# Nanobody mutations against ribonuclease P protein component 1

Target, ribonuclease P protein component 1 from Thermoplasmata: MKAGDFRRRELIGLEVEIVQATCASYLEIRGKVVDETRNTFVIEHEGAEKVVPKECCEFLFREGSHAFKVSGKDIKFRPEDRIKKVR

Starting nanobody, numbered sequentially: QVQLQESGGGLVQAGGSLRLSCAASGGTSPFSAMAWFRQAPGKAREFAAGISASGDNIDYEDSVKGRFTISRDNAKNTMYLQMNSLKPEDTAVYYCAATYFTDVTFRDLDVMAAYWGKGTQVTVSS

Predicted structure:
Amino acid sequence: MKAGDFRRRELIGLEVEIVQATCASYLEIRGKVVDETRNTFVIEHEGAEKVVPKECCEFLFREGSHAFKVSGKDIKFRPEDRIKKVR
Amino acid sequence: QVQLQESGGGLVQAGGSLRLSCAASGGTSPFSAMAWFRQAPGKAREFAAGISASGDNIDYEDSVKGRFTISRDNAKNTMYLQMNSLKPEDTAVYYCAATYFTDVTFRDLDVMAAYWGKGTQVTVSS
């Protein structure tokens, strides 16, 4: 999957890692995406749910043997709403 | 932000030894997997050795098995590569790579790793 296609797919269920963040407390949060809102991901990290804002973070998502990096600014809105906004 | 920095490269005669270090900064947790890759001039980057967070799982490329030993010190957040019985064909830039993703095959870190060092040159003369 090319990185540009992430806007047209659901990210819930993927393994994710925060690889850059303006707030250091979000760095090293990693795990499974369990929910997504307009401006956040909910990530199951070490048995607890963490709410992570999209806009200040850069994410590395994993699907099987593939990984792709996404800036949180580029994935605002939920998947269904992103399709309507990507023009 | 997490950064990886290799050190310990240099020029050595065939049959000699070097010890490479890869120090991580900007993070507090041990990586789930770390590996050494190497790239000789004009060739694709290739896997050399990998190690799990616990150190219990280790893999080597066949051409270095028995000569190279990978290890890590999680208190120092540092990975090492002891290279013995060096050969001219070991000449390459050596890169460290790391991921927090679980259950990643070490060889797949070439496309899966979020963190890479800038590399350290190893030159083995005959």

All structures and binding effects here are computed, and none has been measured.

## Asp103→Gly and Val104→Ile

The starting binder has no reliable placement on the target. What happens when its CDR3 loses an acid at 103 and gains a methylene at 104?

Result: Predicted binding is reduced. The variant is equally unplaced, so contacts cannot explain why.

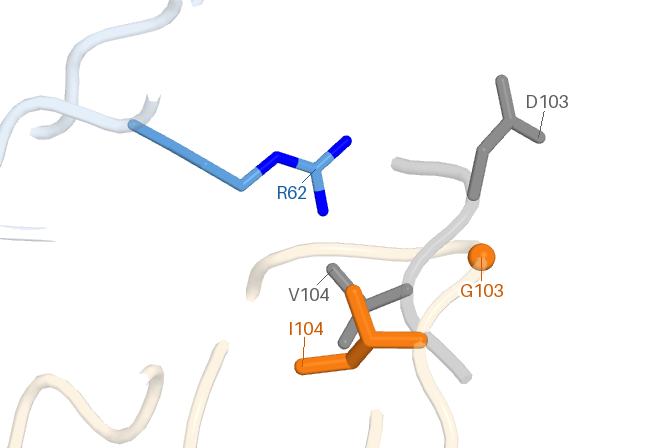
Asp103→Gly and Val104→Ile near target Arg62, with old side chains gray, new ones orange and target residues blue. Each close-up shows one of several predicted models, with close polar atoms joined by dashes; a bond that most other predictions lack is treated as absent in the text.

## Val111→Thr

Binder Val111, in CDR3, has no established contacts. What does exchanging one methyl for a hydroxyl do?

Result: Predicted binding improves, and this variant becomes the incumbent, the design to beat. A credible pose emerges, with Thr111 touching target His66 and hydrogen-bonding to the backbone of target Ser65. Valine's side chain cannot make that bond, which may explain the gain.

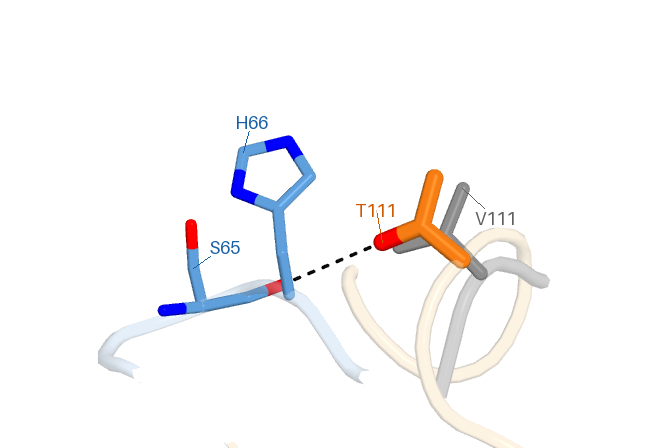
Val111→Thr with target Ser65 and His66.

## Gly27→Ala and Tyr100→Trp

In the binder, CDR1's Gly27 grazes target Glu28, while CDR3's Tyr100 rests against target Glu17 and Arg30. How does enlarging both fare?

Result: The variant scores below the incumbent and cannot be placed reliably. Either mutation could be responsible.

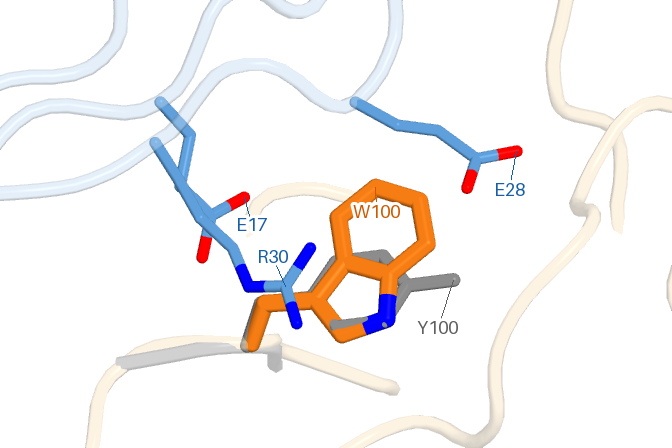
Tyr100→Trp with target Glu17, Glu28 and Arg30.

## Tyr100→Trp and Phe106→Leu

Binder Tyr100 contacts target Glu17 and Arg30; Phe106, also in CDR3, has no persistent partner. What if the first grows and the second shrinks?

Result: This pair underperforms in silico, and its pose is uncertain. The tryptophan shared with the previous variant may fit poorly in this background, but it is never tested alone.

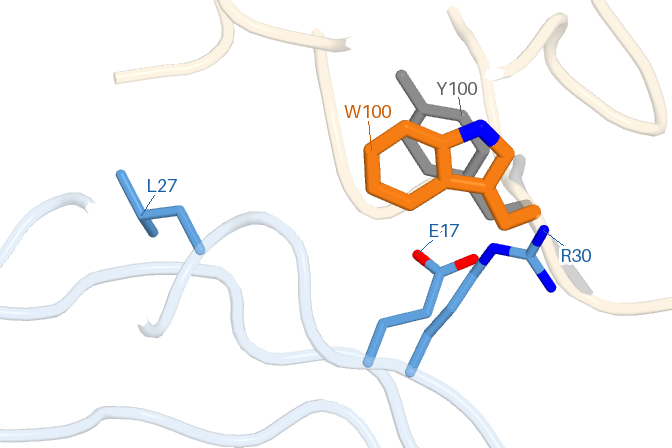
Tyr100→Trp with target Glu17, Leu27 and Arg30.

## Ser29→Thr and Phe101→Leu

The binder's Ser29 (CDR1) hydrogen-bonds to target Arg30, and its Phe101 (CDR3) lies across target Glu15, Val16, Leu60 and Arg62. How do branched replacements compare?

Result: Predicted binding is sharply reduced, and no dependable pose remains. Leucine may cover these strand residues less well than a flat ring, or threonine's extra methyl may disturb CDR1.

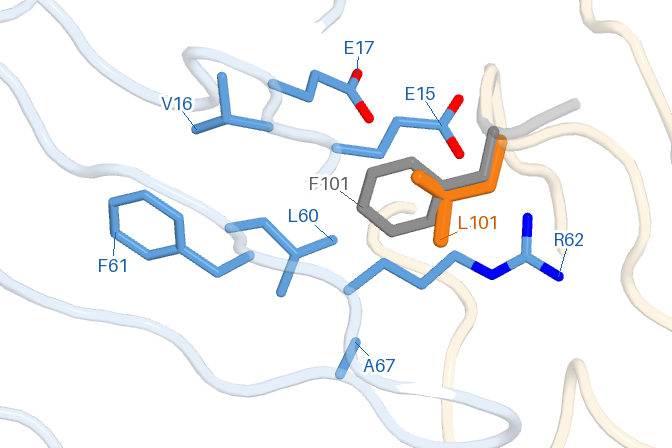
Phe101→Leu, overlaid on the incumbent's pose, with target Glu15, Val16, Leu60 and Arg62.

## Met112→Leu and Tyr115→His

In CDR3, Met112 sits against target Arg62, Ser65 and His66, and Tyr115 touches and hydrogen-bonds to target Glu17. What do a branched chain and a smaller ring change?

Result: The variant ranks higher computationally and becomes the incumbent. Both positions keep their contacts, and binder Ala114 now reaches target Leu60. The less flexible leucine or the more compact histidine may let CDR3 settle better.

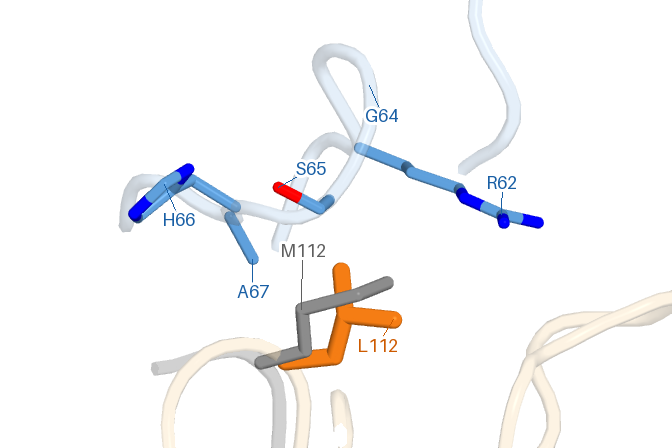
Met112→Leu with target Arg62, Ser65 and His66.

## Phe101→Gln and Thr102→Lys

Binder Phe101 contacts target Glu15, Val16, Leu60, Arg62 and Ala67. Neighbouring Thr102 bonds through its backbone to target Glu15 and Arg62, and through its hydroxyl to Glu15. How do long polar side chains fare here?

Result: Predicted binding falls steeply, and the placement becomes unreliable. Losing the ring's nonpolar surface, the short hydroxyl bond, or both probably outweighs any attraction between lysine and target Glu15.

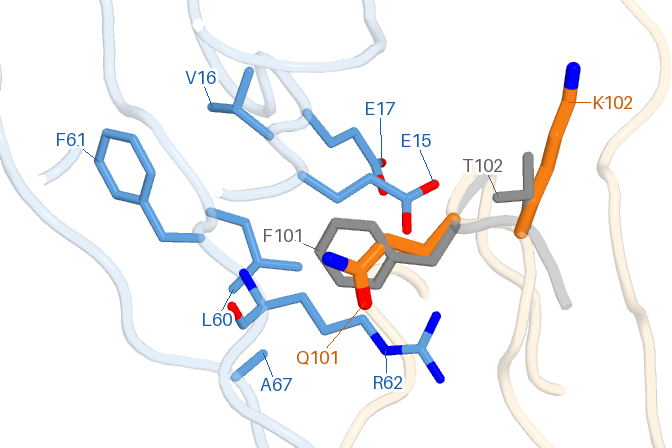
Phe101→Gln and Thr102→Lys, overlaid on the incumbent's pose, with target Glu15, Leu60 and Arg62.

## Gly27→Ala and Tyr100→Trp with Leu112 and His115

Binder Gly27 now has no lasting contact, while Tyr100 still meets target Glu17 and Arg30. What does this pair do on the current incumbent?

Result: This time it outperforms in silico and is carried forward. Trp100 keeps tyrosine's partners, reaches target Glu28 and makes a backbone hydrogen bond to target Glu17. Ala27 brushes target Glu28, to which binder Thr28 and Ser29 gain hydrogen bonds. Some close packing disappears at binder Thr28, Ala114 and His115. The reversal suggests that these mutations depend on the changes at 112 and 115.

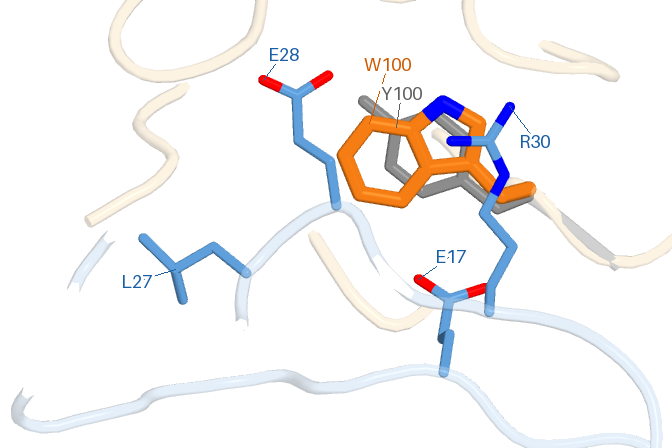
Tyr100→Trp with target Glu17, Leu27, Glu28 and Arg30.

## Thr102→Arg and Leu112→Gln

Binder Thr102 hydrogen-bonds to target Glu15 and Arg62, and Leu112 nestles against target Arg62, Ser65 and His66. What do arginine and glutamine bring?

Result: The variant scores far below the incumbent. Gln112 bonds to target Arg62 and the backbones of Gly64 and Ser65, but leaves His66. Arg102 loses both bonds to target Glu15, and binder Asp103 loses its backbone bond to target Arg62. The new polar contacts apparently cannot offset these losses.

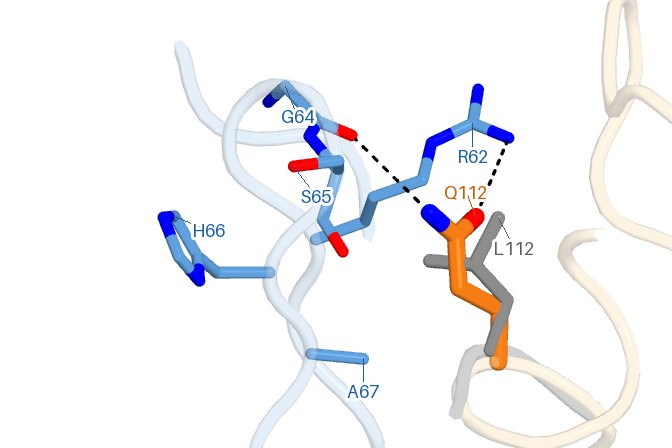
Leu112→Gln with target Arg62, Gly64, Ser65 and His66.

## Phe101→Leu and Leu112→Phe

Binder Phe101 spans target Glu15, Val16, Glu17, Leu60 and Arg62, with a backbone bond to Glu17. Leu112 contacts target Arg62, Ser65 and His66. What if they trade side chains?

Result: Predicted binding drops a long way, leaving no trustworthy pose. Composition is unchanged, so shape at one or both sites probably matters more than overall hydrophobicity.

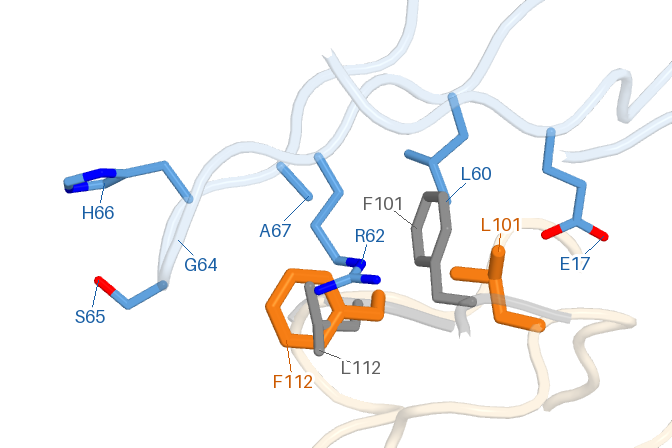
Phe101→Leu and Leu112→Phe with target Glu17, Leu60, Arg62 and His66.

## Ser29→Asn and Asp108→Leu

Binder Ser29 bonds to target Glu28 through both backbone and hydroxyl, and Asp108 (CDR3) skims target Ser65. How do an amide and a hydrophobe compare?

Result: The variant ranks much lower, and its predicted placement is unresolved. Asparagine may be too large for serine's bonding geometry, or leucine may be left exposed to water.

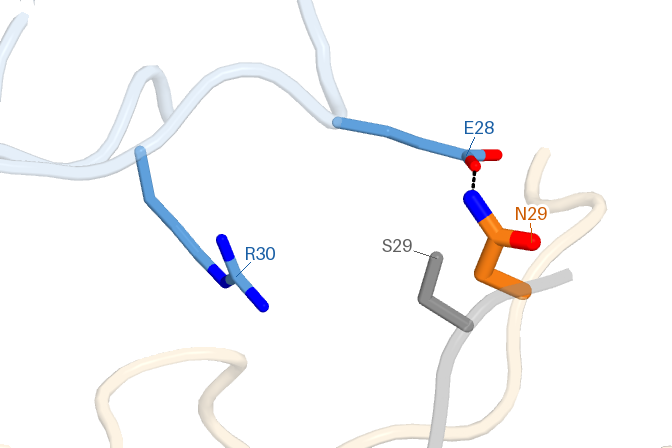
Ser29→Asn with target Glu28 and Arg30.

## Asp103→Asn and Phe106→Leu

Binder Asp103 makes a backbone bond to target Arg62, while Phe106 has no regular target partner. What follows from removing a charge and a ring?

Result: Predicted binding is improved, giving a new incumbent. Asn103 keeps the backbone bond, and Leu106 stays off the target. Elsewhere, binder Ser29 gains a bond to target Arg30 and His115 meets target Val19, while Gln1 leaves target Leu27. The mutated residues' own contacts don't explain the gain, which may be indirect.

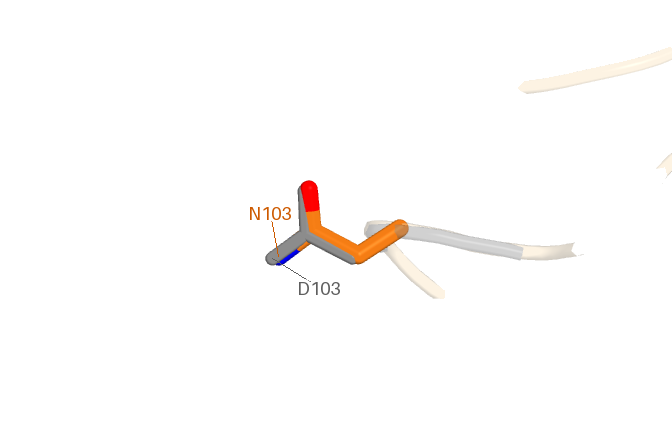
Asp103→Asn, with no target residue near enough to draw.

## Gly26→Leu and Leu112→Tyr

CDR1's Gly26 lightly touches target Glu28, and CDR3's Leu112 contacts target Arg62, Ser65 and His66. What does added bulk do?

Result: The variant underperforms heavily in silico. Leu26 adds no real contact, and Tyr112 bonds to the backbone of target Ser65 but loses His66. The binder's Ser29 and Phe101 also lose hydrogen bonds to target Arg30 and Glu17, respectively. Either larger residue may shift the loops.

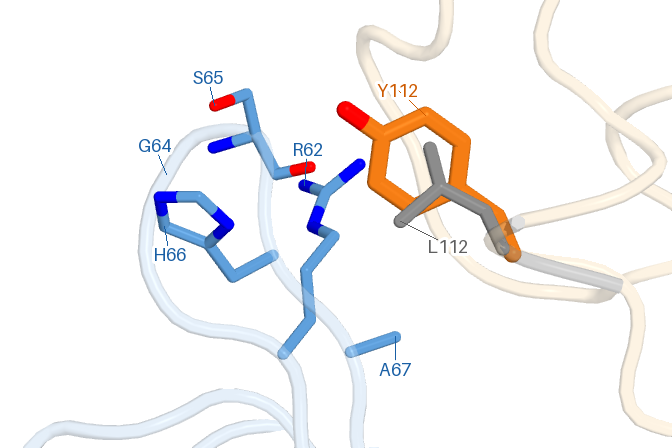
Leu112→Tyr with target Arg62, Ser65 and His66.

## Phe101→Met and Thr102→Ile

Binder Phe101 covers target Glu15 to Glu17, Leu60 and Arg62, and Thr102 bonds to target Glu15 and Arg62. How do two aliphatic residues perform?

Result: Predicted binding is greatly reduced, with no convincing pose. Methionine lacks the flat ring, and isoleucine keeps threonine's branching without its hydroxyl; either loss could matter.

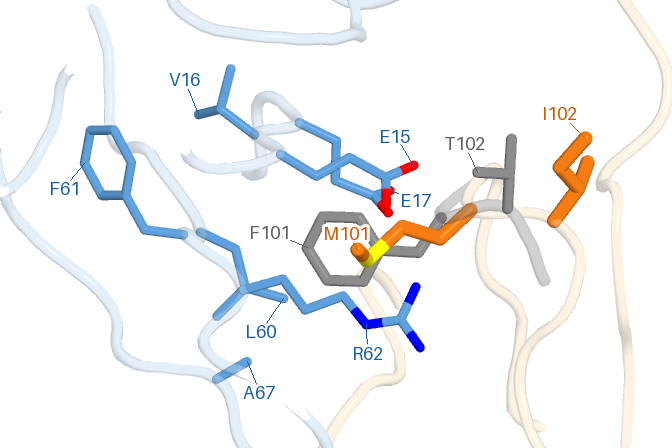
Phe101→Met and Thr102→Ile, overlaid on the incumbent's pose, with target Glu15, Leu60 and Arg62.

## Ala114→Ile

Ala114, in the binder's CDR3, touches target Glu17. What does a larger hydrophobe do here?

Result: Alone, this mutation scores far below the incumbent. Ile114 trades target Glu17 for Val19 and Leu60, a seemingly good chemical match. However, binder Gln1 loses target Gln20 and Ala21, and Ala27 loses target Glu28. The bulk probably tilts the nanobody, costing more than the new contacts return.

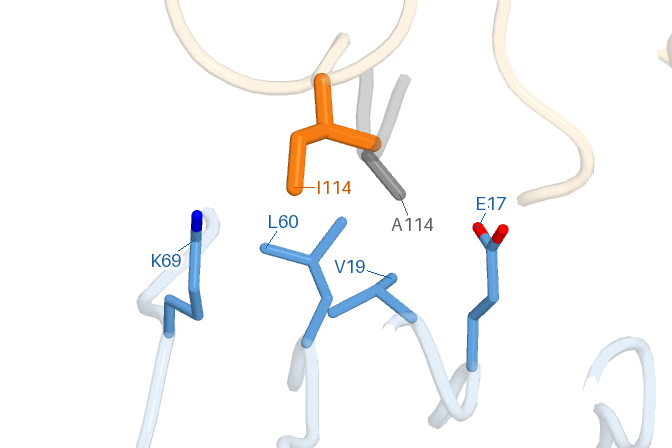
Ala114→Ile with target Glu17, Val19 and Leu60.

## Thr99→Met and Phe101→Trp

CDR3's Thr99 hydrogen-bonds to target Glu17, and Phe101 lies over target Glu15 to Glu17, Leu60 and Arg62. What happens when both grow?

Result: The computed ranking is far lower, and the pose becomes doubtful. Methionine gives up the hydroxyl bond, and tryptophan may overfill phenylalanine's site.

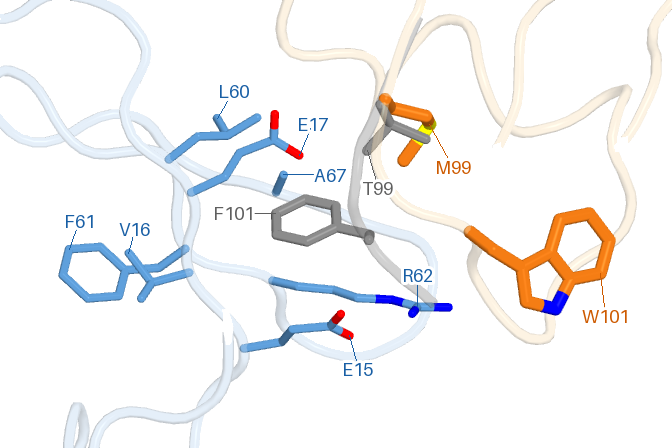
Thr99→Met and Phe101→Trp, overlaid on the incumbent's pose, with target Glu17, Leu60 and Arg62.

## The final design

The best design carries Gly27→Ala, Tyr100→Trp, Asp103→Asn, Phe106→Leu, Val111→Thr, Met112→Leu and Tyr115→His. Its predicted binding is far better than the start's, with moderate confidence in the modelled interface.

Final sequence: QVQLQESGGGLVQAGGSLRLSCAASGATSPFSAMAWFRQAPGKAREFAAGISASGDNIDYEDSVKGRFTISRDNAKNTMYLQMNSLKPEDTAVYYCAATWFTNVTLRDLDTLAAHWGKGTQVTVSS

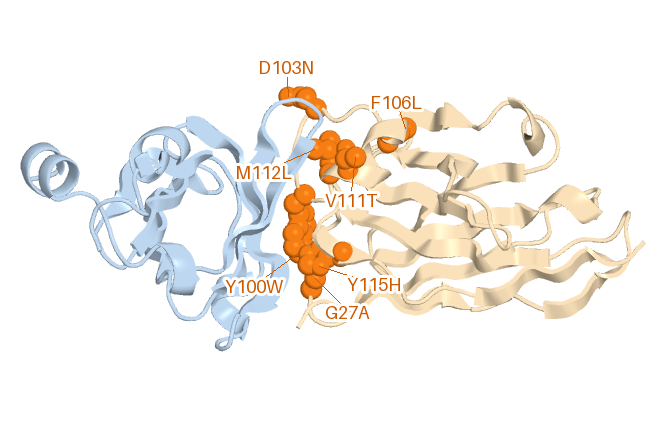
The final complex, with the target pale blue, the binder pale orange and changed side chains as orange spheres.

## What this target wants

The predictions favor a CDR3 laid along the target strands bearing Glu15, Glu17, Leu60 and Arg62. Binder Phe101 supplies a flat nonpolar ring, flanked by Thr99 and Thr102, whose hydroxyls bond to the two glutamates. Every variant altering 101 or 102 ranks far lower, although each carries a second mutation.

Near target Ser65 and His66, the models favor a small hydrogen-bond donor at binder 111 and leucine at 112. Near target Glu28 and Arg30, they favor a compact, hydroxyl-bearing CDR1, including Ser29, alongside Trp100. That tryptophan appears in an improvement only with Ala27, Leu112 and His115 present.

The predictions argue against bulk at binder 114 and, less directly, against aromatic or polar replacements for Leu112 and larger residues at 29. Above all, they disfavor adding a local contact at the cost of the hydrogen bonds and packing that seat both loops.